The target is a YNCE-like beta-propeller domain-containing protein from Pseudomonadota, and the sequence used here may be just one domain of it.

Target sequence: MQVGFSPNGAEVYVSLRDENKLAVIDTKSRKVTSRIAVGAGPIQVHATPDKRLVLVANQGTEAVPGDTVSVIDAASRTVVKTIRTGPEAHGIAVDDQGRLAFVTNVHADSLSVVDLWTLDVLATVPVGDGPNGVTYSR

The site consists mostly of beta strands and adjoining loops, with hydrophobic side chains set among polar and charged ones. The binder is a 74-residue minibinder that faces it mainly with four strands of its own.

Starting design: SDVRLVAQFSASEDGKLLALKVDDEPHYLQVYYDDDGEPYVESLSYDELKEALEDYKDDPDAQVALEILEEFFN

All structures and binding outcomes described here come from computation, not measurement. Each mutant is made from the incumbent, meaning the best design so far, and every substitution is in the binder.

## Mutant 1: V6D/H27K

Val6, on the binder's first strand, grazes target residues Thr135, Tyr136 and Ser137. His27, on its third strand, rests against the target's Asp95, Leu100 and Phe102.

The pair is predicted to be very harmful, and no reliable binding arrangement emerges. Placing charged side chains where they may be shielded from water is a plausible cause, but either substitution could be responsible.

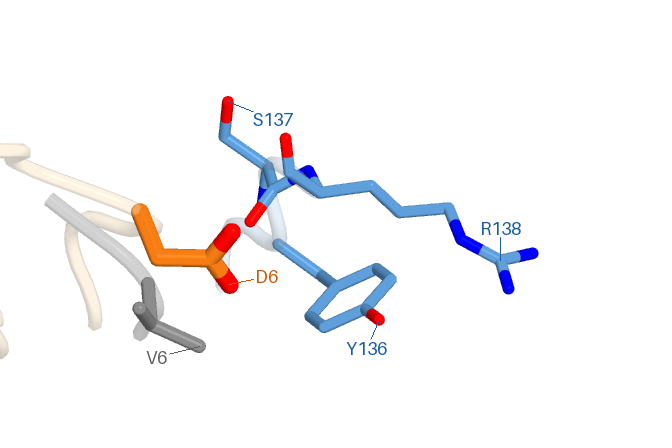
V6D overlaid on the earlier pose, with the old side chain gray, the new one orange and target residues Tyr136, Ser137 and Arg138 blue. These views use one predicted model apiece and draw its polar contacts as dashes; some don't hold up in repeat predictions, and the text doesn't count them.

## Mutant 2: L5H/L29D

The binder's Leu5, on strand one, only brushes target Pro126, while its Leu29, on strand three, sits against target Phe102 and Leu111.

The predicted effect is strongly negative, leaving the binder's position uncertain. Aspartate is a poor partner for two hydrophobic residues, which makes L29D the natural suspect, although L5H may contribute.

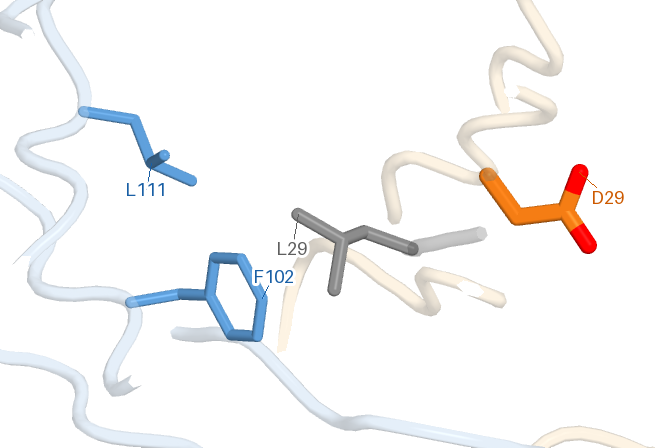
L29D beside target Phe102 and Leu111.

## Mutant 3: Q8T/K16Y

Gln8 and Lys16, on the binder's first and second strands, both touch target Val127. The lysine also hydrogen-bonds to the backbone of target Gly128.

Replacing both is predicted to be very harmful, and the complex cannot be modelled with confidence. A short threonine and a bulky tyrosine may not reach this target loop as the long, flexible originals do.

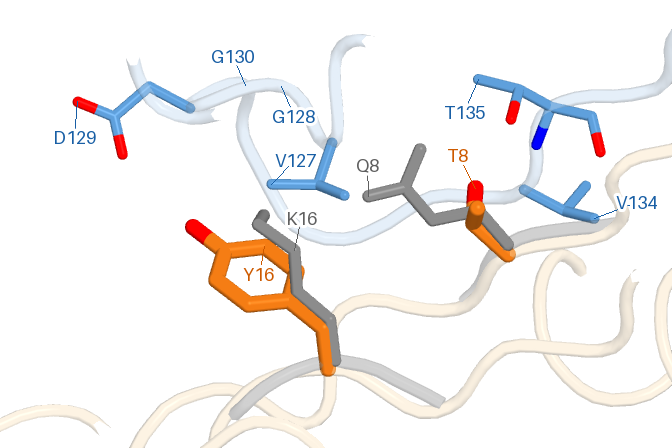
Q8T/K16Y overlaid on the earlier pose, near target Val127, Gly128 and Asp129.

## Mutant 4: Q8K/H27K

Lysines replace the binder's Gln8, which lies against target Val127, and its His27, which meets target Asp95, Leu100 and Phe102.

The predicted effect is strongly negative, with no dependable pose. Both mutants containing H27K fare badly, suggesting that a ring suits this spot better than lysine despite the nearby aspartate. Neither tests that substitution alone.

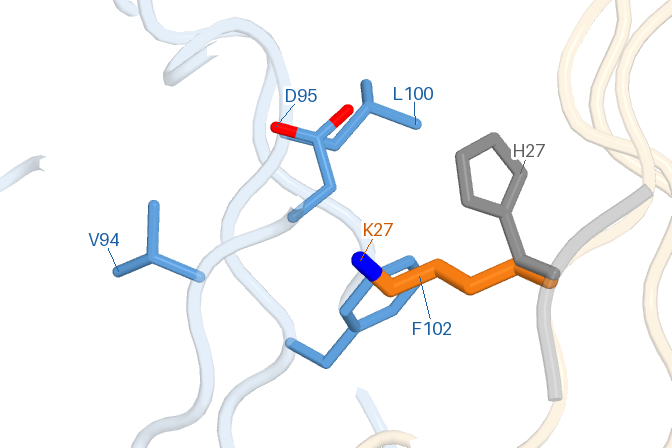
H27K overlaid on the earlier pose, near target Asp95, Leu100 and Phe102.

## Mutant 5: V41T/E42M

On the binder's fourth strand, Val41 nestles among target Gly91, Ile92, Ala93 and Thr104. Its neighbor Glu42 makes slight contact with target Ala93.

These substitutions are predicted to be very harmful, and the binder finds no clear placement. Threonine has nearly valine's shape but swaps a methyl for a hydroxyl, which may be costly in a largely nonpolar pocket. The share due to E42M is unknown.

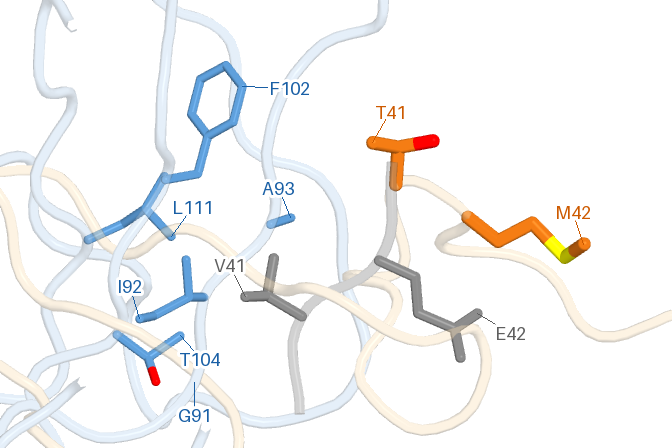
V41T/E42M overlaid on the earlier pose, near target Gly91, Ile92, Ala93 and Thr104.

## Mutant 6: D61N/E71R

Both positions are on the binder's second helix. Asp61 skims target Asn132, and Glu71 has no consistent partner on the target.

The change is predicted to be harmless but brings no gain, so the starting design remains the incumbent. The new Asn61 touches target Gly133, Arg71 still lacks a partner, and the binder's Lys16 loses its hydrogen bond to target Gly128. These small changes may offset each other.

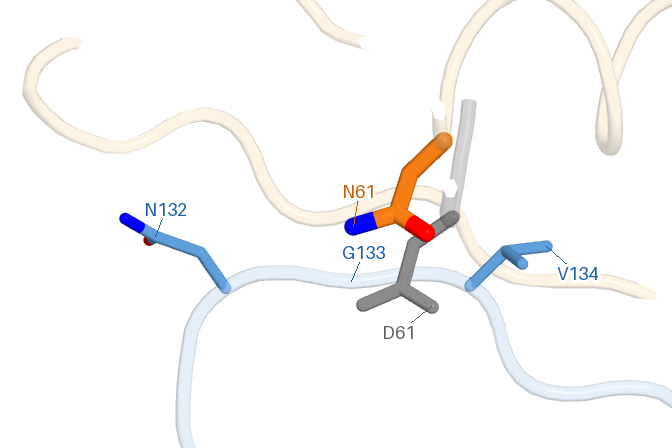
D61N beside target Asn132, Gly133 and Val134.

## Mutant 7: S10N/V41L

The binder's Ser10, on strand one, lightly touches target Gly130 and Asn132. Its Val41 occupies the pocket formed by target Gly91, Ile92, Ala93 and Thr104.

The predicted effect is positive, and this mutant becomes the incumbent. Leu41 keeps valine's contacts and also reaches target Phe102 and Val103. Asn10 hydrogen-bonds to the backbone of target Gly130 and, through its own backbone, to target Asn132.

Elsewhere, the binder's Leu20 meets target Leu111 and its Pro39 backbone bonds to target His90, though its Asp23 loses a salt bridge to target Arg99. Fuller packing and the added hydrogen bonds could both explain the gain.

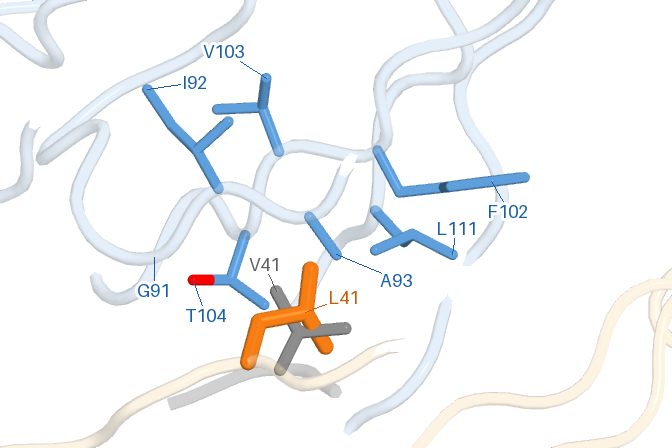
V41L among target Gly91, Ile92, Ala93, Phe102, Val103 and Thr104.

## Mutant 8: N10D/P39M

The binder's Asn10 forms hydrogen bonds with target Gly130 and Asn132. Its Pro39, on strand four, leans on target His90 and bonds to it through the backbone.

This pair is predicted to be harmful. The binder adopts a different pose, in which Asp10 has no lasting contact and Met39 touches target Thr104, Val127, Pro131 and Val134, pairing backbones with Thr135. Adding a charge or losing proline's rigidity may undermine the earlier arrangement.

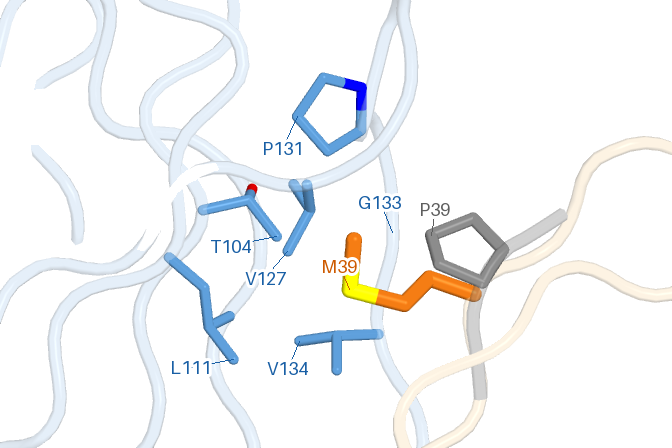
P39M near target Thr104, Val127, Pro131 and Val134, with the old binder overlaid on the new pose.

## Mutant 9: L5H/L41A

The binder's Leu5 has glancing contacts with target Val125, Pro126, Val127 and Thr135. Its Leu41 fills the pocket around target Ile92 and Phe102.

The predicted effect is strongly negative, and no convincing complex forms. Alanine probably leaves the pocket underfilled, but L5H, present in two poor mutants, could also be to blame.

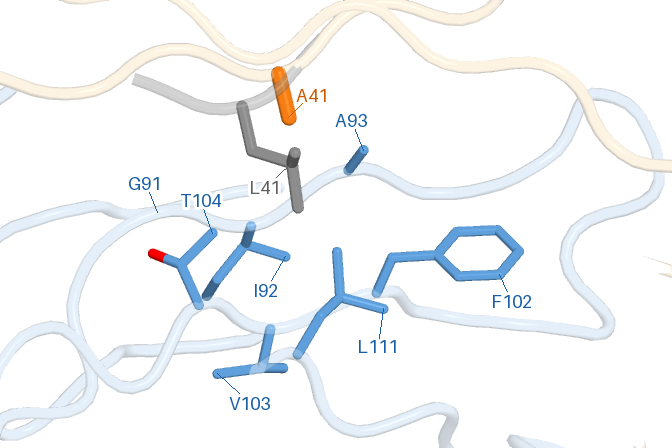
L41A among target Ile92, Ala93, Phe102 and Thr104.

## Mutant 10: V22F/L41T

Val22, on the binder's second strand, contacts target Leu100, while the binder's Leu41 spans target Gly91 to Ala93 and Phe102 to Thr104.

Together the substitutions are predicted to be harmful. The pose changes, putting Phe22 against target Val127, Gly128, Asp129 and Pro131, and Thr41 against target Ala123. As in mutant 5, threonine seems ill suited to the pocket, though phenylalanine's bulk could also drive the move.

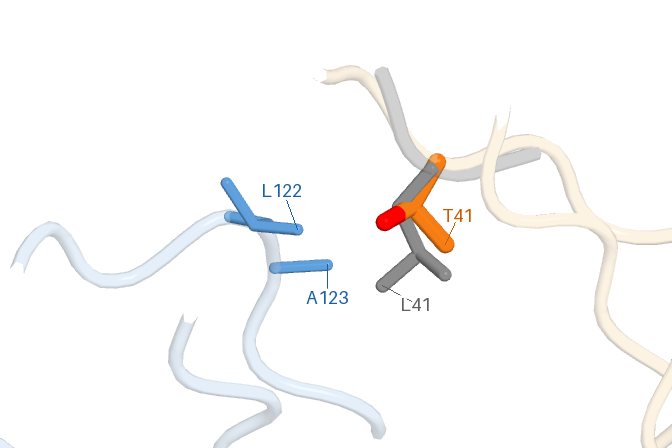
L41T near target Leu122 and Ala123, with the old binder overlaid on the new pose.

## Mutant 11: A7M/F72E

Ala7, on the binder's first strand, just reaches target Gly133. Phe72, on its second helix, has no persistent target contact.

The pair is predicted to be helpful and joins S10N/V41L in the new incumbent. Glu72 lies against target Tyr136 and hydrogen-bonds to it, while Met7 only grazes target Val134 and Thr135.

The binder's Val6, Gln8 and Asn10 now pair backbones with target Ser137, Thr135 and Gly133, respectively, like neighboring strands in a sheet. Some packing against target Val113 and Asn132 is lost. The strand pairing and glutamate's ability to accept a hydrogen bond probably account for the gain, but neither substitution can be credited alone.

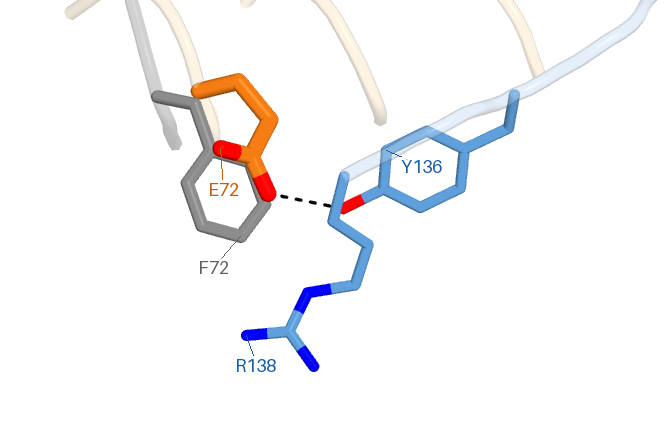
F72E beside target Tyr136 and Arg138.

## Mutant 12: H27Q/P39V

The binder's His27 sits against target Asp95, Leu100 and Phe102, and its Pro39 engages target His90.

The predicted effect is strongly negative. In an altered pose, Gln27 only brushes target Asp95, Leu100 and Tyr136. Val39 contacts target Leu111, Val127 and Val134 and pairs backbones with Gly133 and Thr135. Both mutants that replace Pro39 shift the binder, hinting that proline helps set its orientation, though losing the histidine ring may matter too.

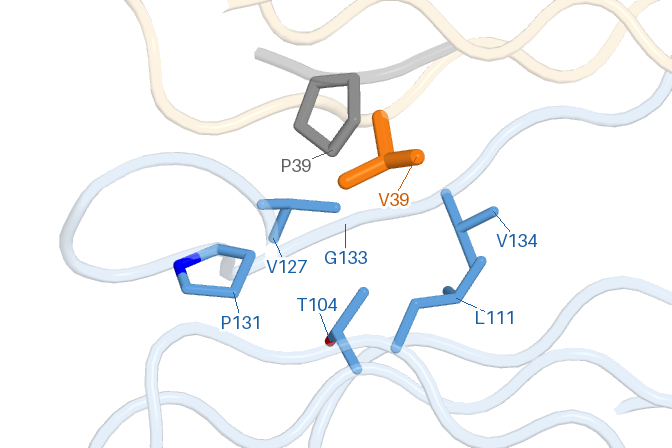
P39V near target Leu111, Val127, Gly133 and Val134, with the old binder overlaid on the new pose.

## Mutant 13: Q8Y/D61H

The binder's Gln8 touches target Val127 and bonds to the backbones of target Gly128 and Thr135. Its Asp61 now rests on target Gly133 and Val134.

This combination is predicted to be very harmful. Yet Tyr8 bonds to the backbones of target Val127, Gly128 and Val134, and His61 bonds to target Asn132. Meanwhile, the binder's Val6 and Asn10 lose their backbone bonds to target Ser137 and Gly133, so disrupted strand pairing may outweigh the new contacts.

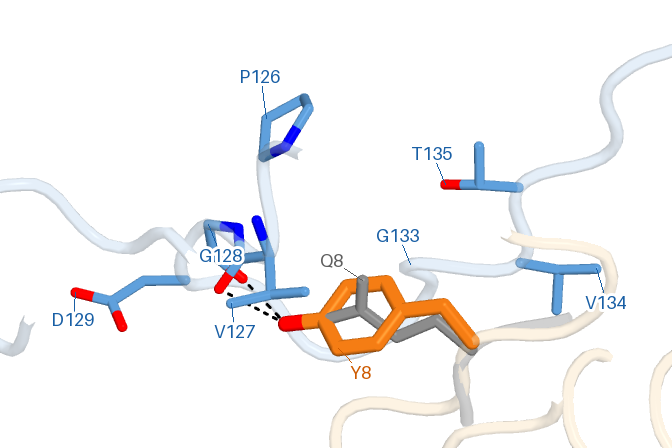
Q8Y beside target Val127, Gly128, Gly133, Val134 and Thr135.

## Mutant 14: L5Y/F9Y

On the binder's first strand, Leu5 now presses against target Val127, and Phe9 lightly contacts target Gly133 and Val134.

The predicted effect is strongly negative, with no trustworthy pose to inspect. Larger, more polar side chains might disturb the paired strand, but there are no contacts to confirm that.

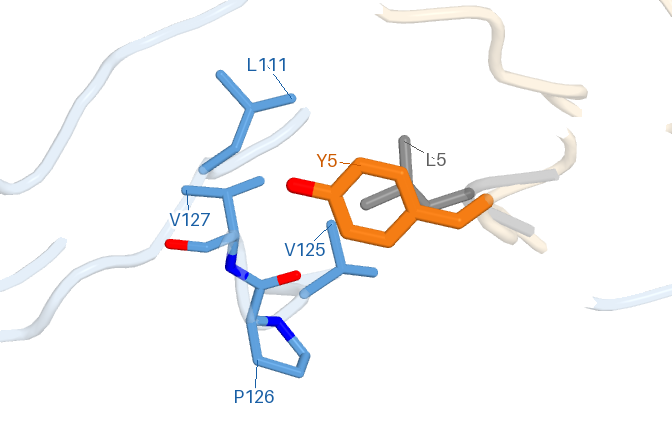
L5Y overlaid on the earlier pose, near target Leu111, Val125, Pro126 and Val127.

## Mutant 15: V3D/Y40H

The binder's Val3, on strand one, touches target Ala123. Its Tyr40, on strand four, lies against target Gln2 and hydrogen-bonds to it.

Changing both is predicted to be very harmful. Asp3 has no stable contact, and His40 bonds to target Thr135 and Ser137 instead. The binder's Ser1 leaves target Leu122, and its Val6 loses hold of target Tyr136 and Ser137. A charge beside a hydrophobic patch may loosen the first strand, though Y40H could contribute as well.

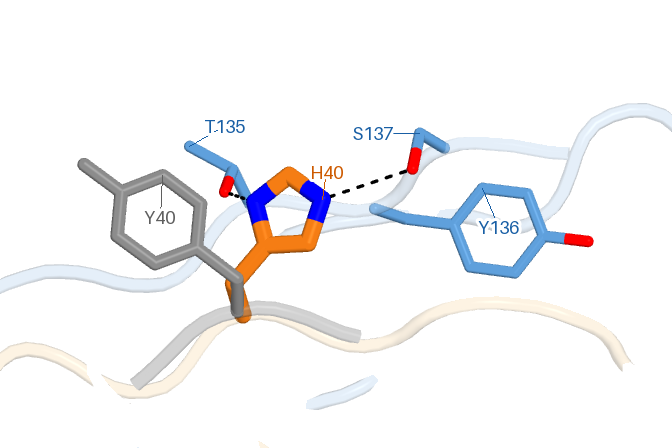
Y40H near target Thr135, Tyr136 and Ser137, with the old binder overlaid on the new pose.

## Mutant 16: S1D/R4K

Ser1, at the binder's N-terminus, contacts target Leu122. Arg4, on its first strand, skims target Ser137 and Arg138.

The predicted effect is roughly neutral, and the incumbent stays. The pose nevertheless changes: Asp1 touches target Thr104 and Val106, bonds through its backbone to target His90 and approaches the like charge of target Asp109. Lys4 has no regular partner. The contacts do not explain why a different pose fares about as well.

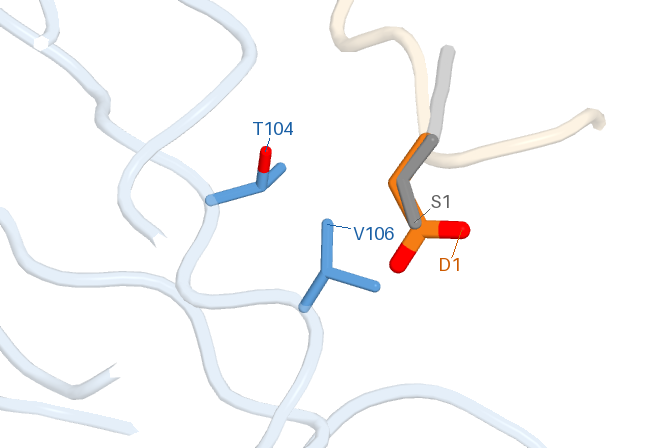
S1D near target Thr104 and Val106, with the old binder overlaid on the new pose.

## What the predictions favor

The best design overall is mutant 11, which carries A7M/S10N/V41L/F72E. It is predicted to be far better than the starting design, and its interface is modelled with confidence.

Final design: SDVRLVMQFNASEDGKLLALKVDDEPHYLQVYYDDDGEPYLESLSYDELKEALEDYKDDPDAQVALEILEEEFN

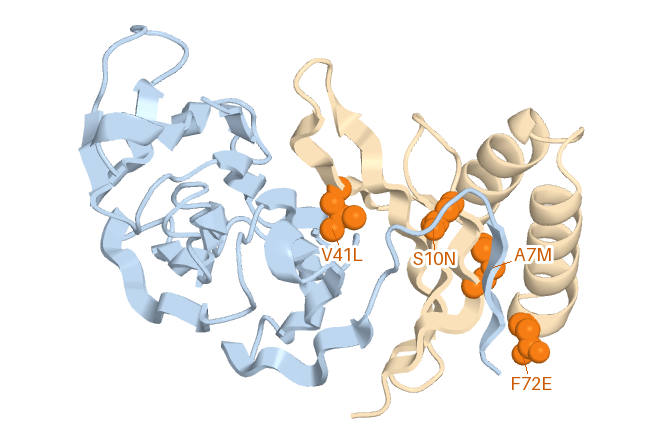
The final complex, with the target pale blue, the binder pale orange and side chains that differ from the start as orange spheres.

Because substitutions always come in pairs here, preferences at single positions are inferences. The predictions favor hydrophobic cover for the target's strands. Leucine at binder position 41 fills the pocket around target Ile92 and Phe102, while the binder's Leu20, Val22, Leu29 and His27 ring cover the patch formed by target Leu100, Phe102 and Leu111. Nearby, proline at binder position 39 meets target His90, and tyrosine at 40 meets target Gln2.

They also favor backbone pairing between binder positions 6, 8 and 10 and the target strand from Gly133 to Ser137. That arrangement goes with nonpolar side chains at binder positions 3, 5 and 6, neutral amides at 8 and 10, and a hydrogen-bond acceptor at 72 for target Tyr136.

The changes to avoid, on these predictions, are charges at binder positions 3, 6, 27 and 29, small or polar residues at 41, replacement of Pro39, and bulky polar rings at 5 and 8. New contacts do not appear to compensate for emptying the pocket or disturbing the strand pairing.